Mutating a minibinder against a 4'-phosphopantetheinyl transferase

The target was the 4'-phosphopantetheinyl transferase of Corynebacterium bovis.

Target sequence: MPGVEAVVAYDGDGRAVPPLLTGLLPAGVAATELHVGRGVHDLRRFGLLDEADRAVVARAVASRRAEYGDVRWCARDALARLLPGAAGPVRRGGRGMPVFPEGSVGTLSHTDGVRVAVVGDARRWRSLGCDVEVADPLPEEVTAMVTSEGERRMLAAVRRGPSGELAPGVAATVLFSAKESVYKAWFPLARRFLDFDGADLRLDADGRWEARILDAPTPVPVVAGRWDVRATGGGDGYVVTTAAVGRGPWAVGQ

Starting binder sequence: MSRFKEYIEALARQFDDEEEVEEEIEEFNRNEELEKAGEISEEEFREIAAQIIIKLKRYRSQNN

All structures and binding outcomes here were predicted by computer, not measured.

Trial 1 changed binder Asp16 to Gln and Ile54 to Arg. Asp16, in the loop after the first helix, touched target Val57, hydrogen-bonded to the Ala60 backbone and formed salt bridges with Arg64 and Arg92. Ile54, in the third helix, rested on target Val142, Met145, Val146 and Phe196. The variant was predicted to bind worse than the parent sequence, and no reliable complex emerged. Either losing the acid or putting a charge on a greasy patch could have been responsible.

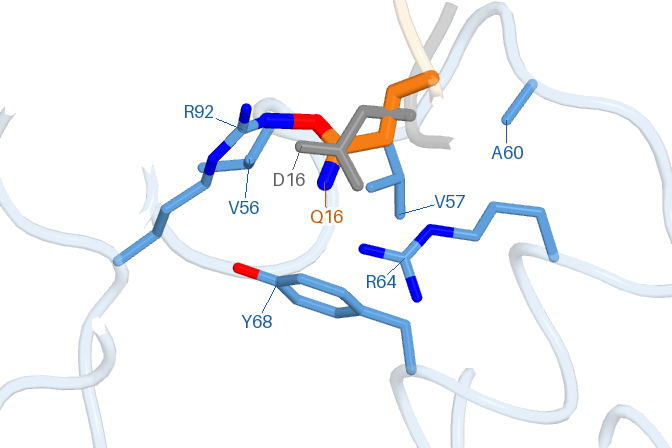
Binder Asp16 to Gln near target Ala60, Arg64 and Arg92, with the old side chain gray, the new one orange and target residues blue. Only one of the repeated predictions is pictured each time, with dashes for its possible hydrogen bonds; only those that persist from model to model count as bonds in the text.

Trial 2 changed Arg58 to Leu and Asn64 to Leu. Binder Arg58, in the third helix, paired with target Glu180, lay against Tyr183, Phe193 and Phe196, and hydrogen-bonded to the Leu194 backbone. The C-terminal Asn64 hydrogen-bonded to target Arg72 and Leu108. With these mutations, binding was expected to weaken. The binder's placement became uncertain, perhaps because leucine side chains cannot make polar bonds.

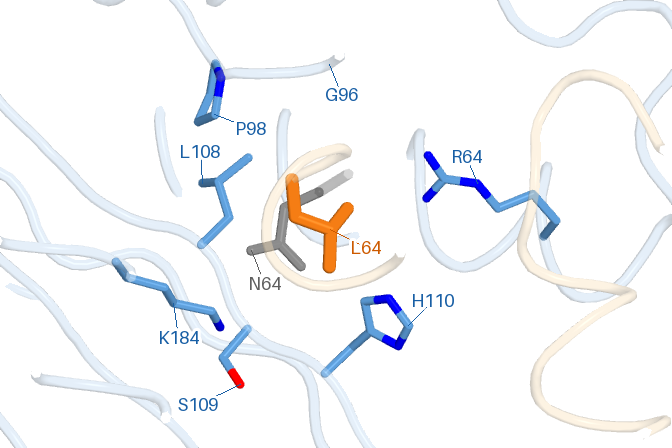
Binder Asn64 to Leu near target Leu108, Ser109 and His110.

Trial 3 changed Lys57 to Arg. This third-helix lysine paired with target Glu133 and touched Phe176. Predicted binding was on par with the parent sequence. Arginine kept both contacts and added salt bridges to target Asp131 and Glu180, while binder Ile54 lost touch with Val142. The extra charge pairs apparently brought no net benefit.

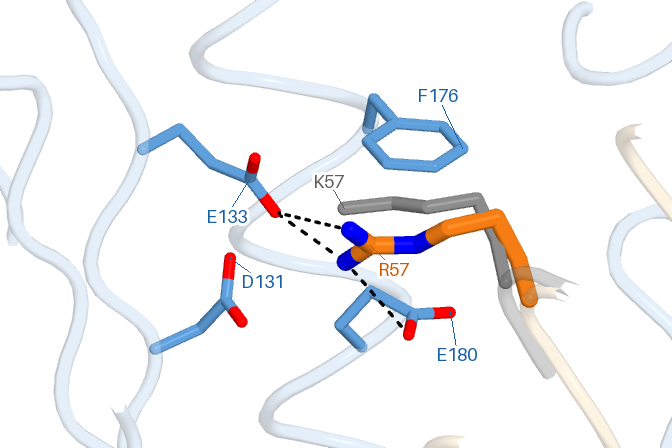
Binder Lys57 to Arg among target Asp131, Glu133, Phe176 and Glu180.

Trial 4 changed Arg13 to Phe in the first helix, where arginine only grazed target Val61, Ser63 and Arg64. The variant was modelled as a worse binder than the parent sequence, with no dependable pose. A bulky hydrophobic ring may not have suited this edge of the interface.

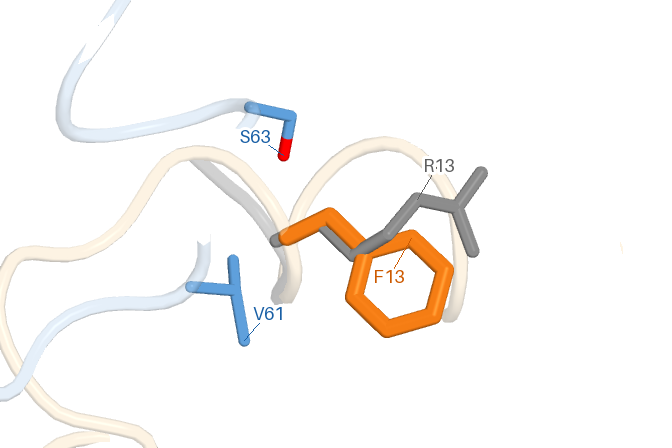
Binder Arg13 to Phe beside target Val61 and Ser63.

Trial 5 changed Phe4 to Tyr, at a first-helix position that leaned on target Pro139 and Glu141. Binding was expected to stay about the same. Tyrosine kept both contacts and added a hydrogen bond to Glu141, which may have merely replaced bonds to water.

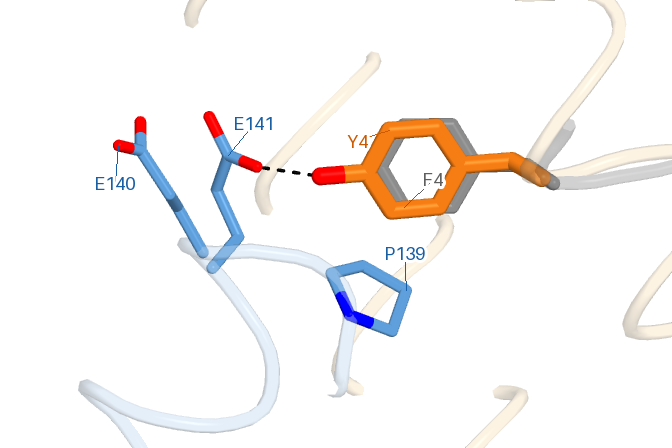
Binder Phe4 to Tyr beside target Pro139 and Glu141.

Trial 6 combined Lys57 to Arg with Asn63 to Ser. Binder Lys57 met target Glu133 and Phe176, and the backbone of Asn63, in the tail, hydrogen-bonded to target Arg64. Predicted binding was weaker than for the parent sequence, and the complex was poorly defined. Since Arg57 alone had been neutral, the serine or the combination was the likely cause.

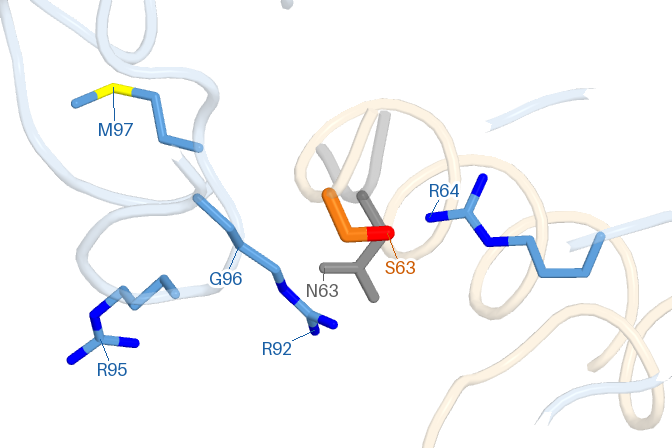
Binder Asn63 to Ser near target Arg64, Arg92 and Met97.

Trial 7 changed Arg3 to Lys and Arg58 to Phe. Binder Arg3, in the first helix, just brushed target Pro139, whereas Arg58 held Glu180, Leu194 and the nearby aromatic rings. This was predicted to be a worse binder than the parent sequence, and it found no convincing pose. Phenylalanine could not supply arginine's charge, although the two mutations were not separated.

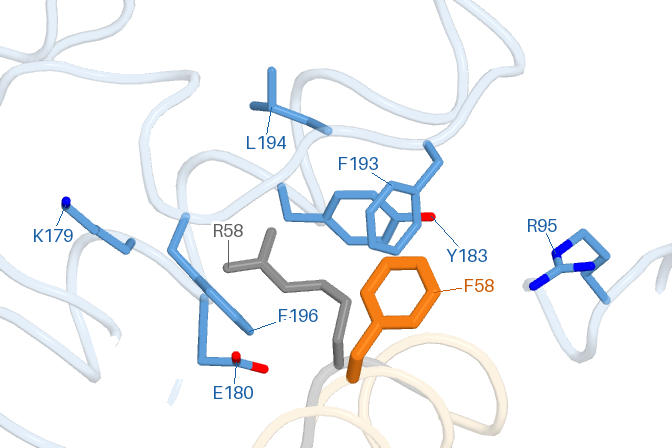
Binder Arg58 to Phe near target Glu180, Tyr183, Phe193 and Phe196.

Trial 8 paired Arg58 to Phe with Glu47 to Ala. Besides the Arg58 contacts, this involved a third-helix glutamate lying against target Met145. Binding was expected to weaken, and again the binder could not be placed reliably. Replacing Arg58 was the common thread with trials 2 and 7, suggesting that hydrophobic bulk was no substitute for it.

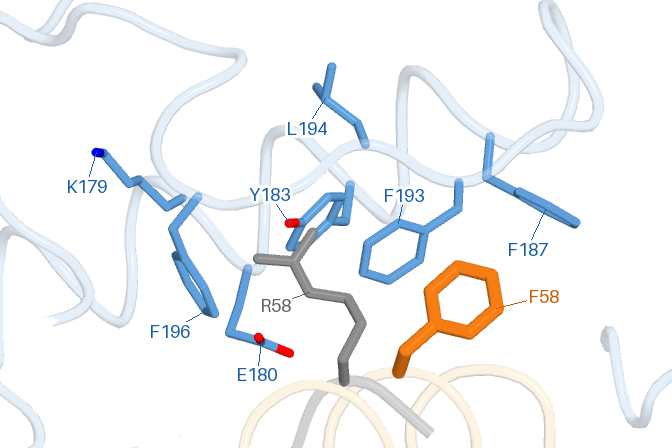
Binder Arg58 to Phe near target Glu180, Tyr183, Phe187 and Phe193.

Trial 9 changed Arg13 to Ser and Asn64 to Ser. Binder Arg13 skimmed target Val61, Ser63 and Arg64, while Asn64 bonded to Arg72 and Leu108. Computed binding roughly matched the parent sequence. Ser13 grazed Val61, and Ser64 kept the Arg72 bond and Leu108 packing but lost the Leu108 hydrogen bond. Binder Asp16 also lost its Val57, Ala60 and Arg64 contacts, and the structure did not explain why this cost so little.

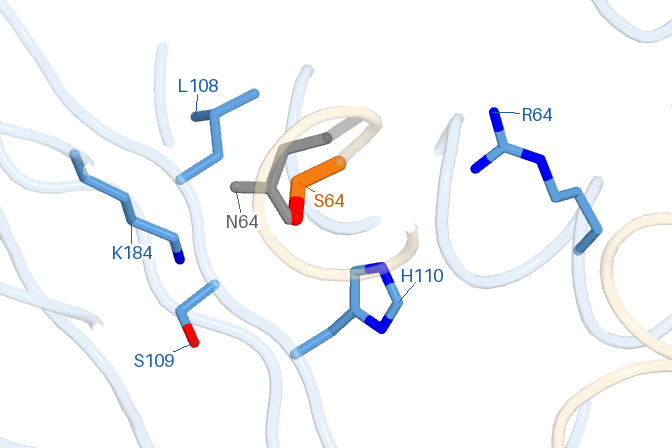
Binder Asn64 to Ser near target Leu108, Ser109 and His110.

Trial 10 changed Gln62 to Leu, just past the third helix. Glutamine made a backbone hydrogen bond with target Met97 and both touched and hydrogen-bonded to Tyr183. The variant was predicted to bind far better and became the parent sequence. Leucine gave up those hydrogen bonds and nestled against target Arg95, Tyr183, Lys184 and Phe187. Two rings and the carbon stems of two basic residues probably made this site better suited to a hydrophobic side chain. The gain came despite binder Lys57 losing its salt bridge to Glu133.

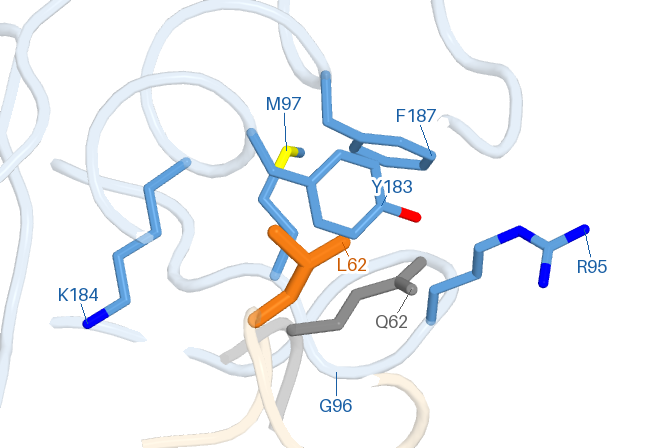
Binder Gln62 to Leu among target Arg95, Tyr183, Lys184 and Phe187.

Trial 11 changed Ile54 to Arg alone, where isoleucine sat on target Val142, Val146 and Phe196. Binding was expected to weaken relative to the new parent sequence. Arginine left that patch to touch Met145 and pair with Asp195. Binder Glu20 and Glu23 gained salt bridges, while Gln14 and Asp16 lost backbone bonds to the target. The new charge pairs apparently could not make up for the lost contacts.

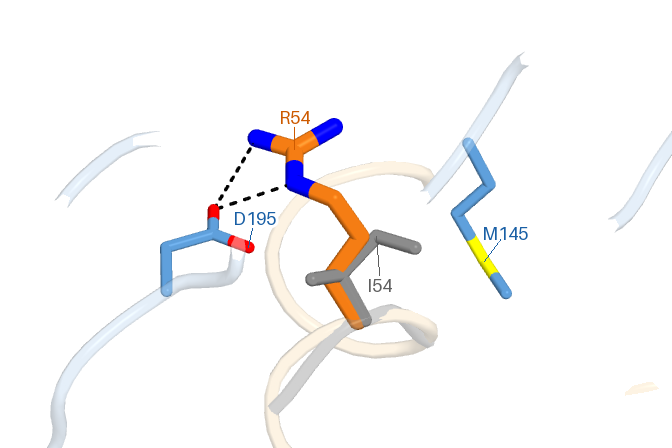
Binder Ile54 to Arg near target Met145 and Asp195, with the old binder laid onto the new pose.

Trial 12 changed Asp16 to Glu, at the loop position touching target Val57, Ala60, Arg64 and Arg92. Predicted binding was far weaker than for the parent sequence. Both salt bridges survived, but the backbone bond to Ala60 disappeared and binder Asp17 stopped packing against target Arg59. The longer acid may have displaced the loop, though trial 9 had lost the Ala60 bond without a similar penalty.

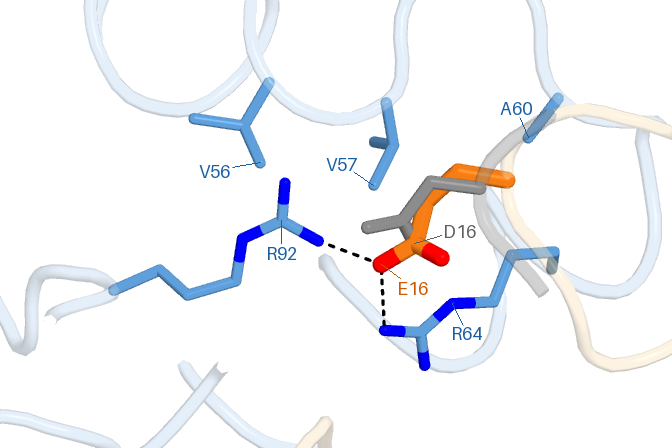
Binder Asp16 to Glu near target Val57, Ala60, Arg64 and Arg92.

Trial 13 changed Arg13 to Val, where arginine now rested on target Val61. The variant was modelled as a worse binder than the parent sequence. Valine touched the same residue, so contacts gave no explanation, but it echoed the result with hydrophobic phenylalanine.

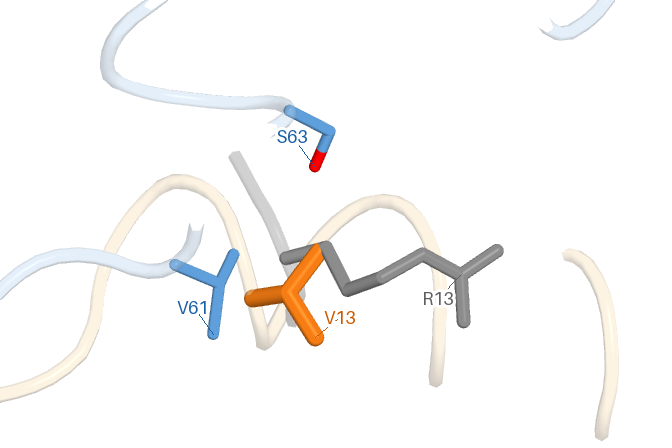
Binder Arg13 to Val beside target Val61 and Ser63.

Trial 14 changed Arg13 to Asn, at the same contact with target Val61. Binding was expected to strengthen, and the variant became the parent sequence. The contact itself was unchanged. Taken with the earlier variants, this suggested a preference for polar side chains, though not why asparagine beat arginine.

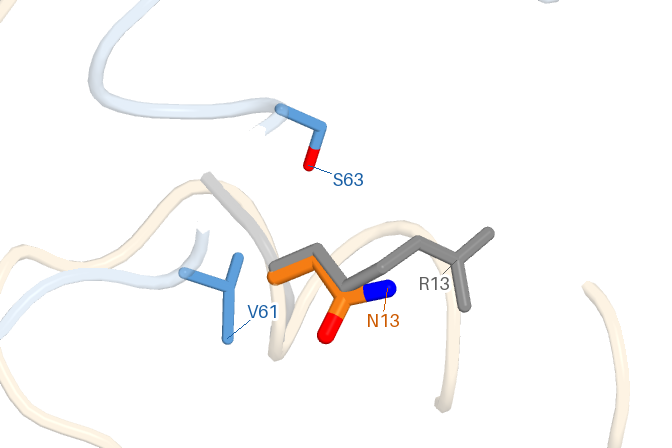
Binder Arg13 to Asn beside target Val61 and Ser63.

Trial 15 changed Glu18 to Pro and Ile54 to Val. Binder Glu18, starting the second helix, hardly reached target Val61, while Ile54 covered Val142, Met145, Val146 and Phe196. Predicted binding was stronger than for the parent sequence, and both mutations were kept. Pro18 grazed Arg59, and Val54 retained all the hydrophobic contacts. Proline may have steadied the helix start, or valine may have fitted more comfortably, but neither was tested alone.

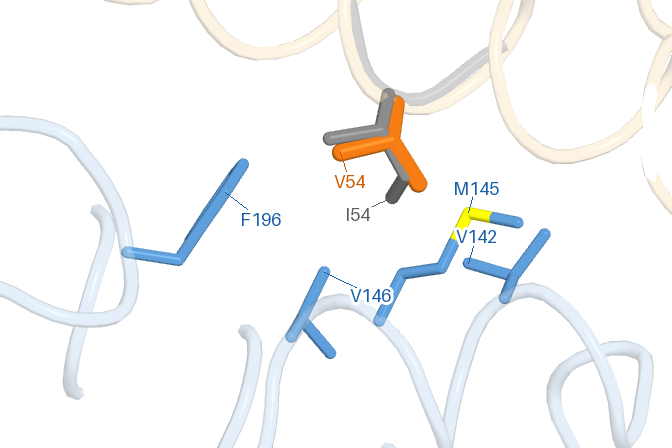
Binder Ile54 to Val against target Val142, Met145, Val146 and Phe196.

Trial 16 changed Tyr7 to Leu and Tyr59 to Met. Binder Tyr7, in the first helix, lay on target Pro139, while Tyr59, in the third, had no consistent target contact. This was predicted to be a better binder and became the parent sequence. Leu7 still touched Pro139 and Met59 made no steady contact, so the interface did not explain the gain or assign it to either mutation.

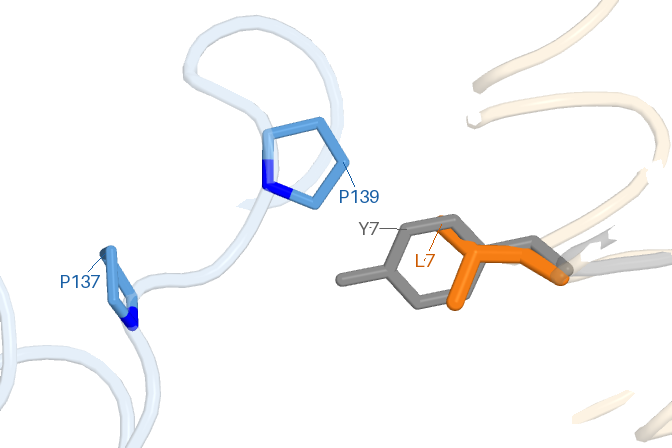
Binder Tyr7 to Leu beside target Pro137 and Pro139.

Trial 17 changed Arg58 to Ala, at the position engaging target Glu180, Tyr183, Phe193, Leu194 and Phe196. Binding was expected to weaken. Alanine reached only Phe193, and binder Ser61 lost its contacts with Glu180 and Tyr183, although binder Arg60 picked up Glu180. This single mutation supported the idea that position 58 needed arginine's combination of reach and charge.

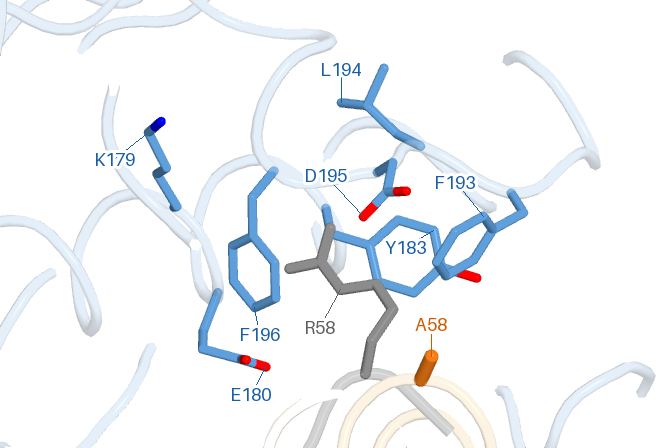
Binder Arg58 to Ala near target Glu180, Tyr183, Phe193 and Phe196.

Trial 18 changed Arg46 to Lys in the third helix, where arginine touched and formed a salt bridge with target Glu141. Computed binding was on par with the parent sequence, which was retained. Lysine kept the packing without the salt bridge, suggesting that this pair contributed little.

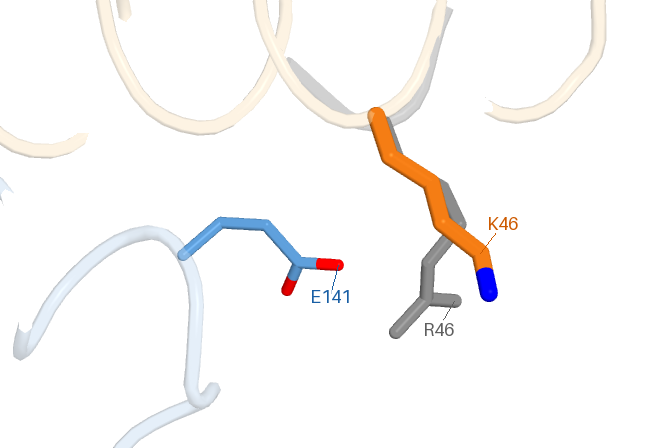
Binder Arg46 to Lys beside target Glu141.

The best design came from trial 16 and carried Tyr7 to Leu, Arg13 to Asn, Glu18 to Pro, Ile54 to Val, Tyr59 to Met and Gln62 to Leu. It was predicted to bind far better than the starting design, with a confidently modelled interface.

Final binder sequence: MSRFKELIEALANQFDDPEEVEEEIEEFNRNEELEKAGEISEEEFREIAAQIIVKLKRMRSLNN

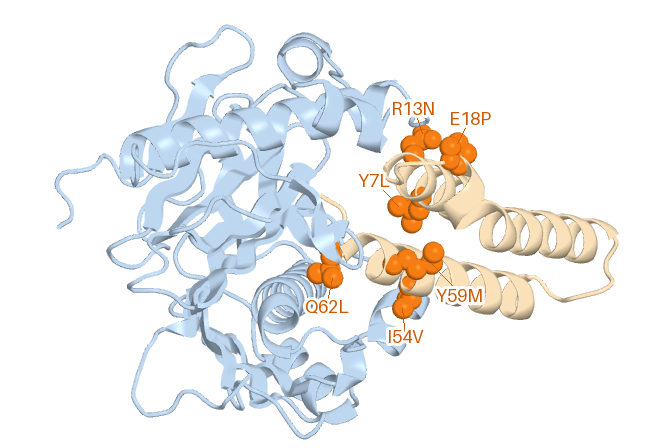
The final complex, with the target pale blue, the binder pale orange and side chains that differ from the start as orange spheres.

For this target, the predictions favored a binder with leucine at 62 against target Tyr183 and Phe187, and a branched hydrophobic residue at 54 on the patch around target Val142 and Phe196. They favored arginine at 58, reaching target Glu180 across the aromatic rings, and specifically aspartate at 16, between target Arg64 and Arg92. At 13, asparagine did best, while positions 4, 46 and 57 tolerated conservative swaps.

The predictions argued against replacing binder Arg58, lengthening Asp16, putting arginine at 54 or making position 13 hydrophobic. Extra salt bridges and hydrogen bonds were not enough to improve predicted binding, and the largest gain came from trading polar bonds for hydrophobic packing at position 62.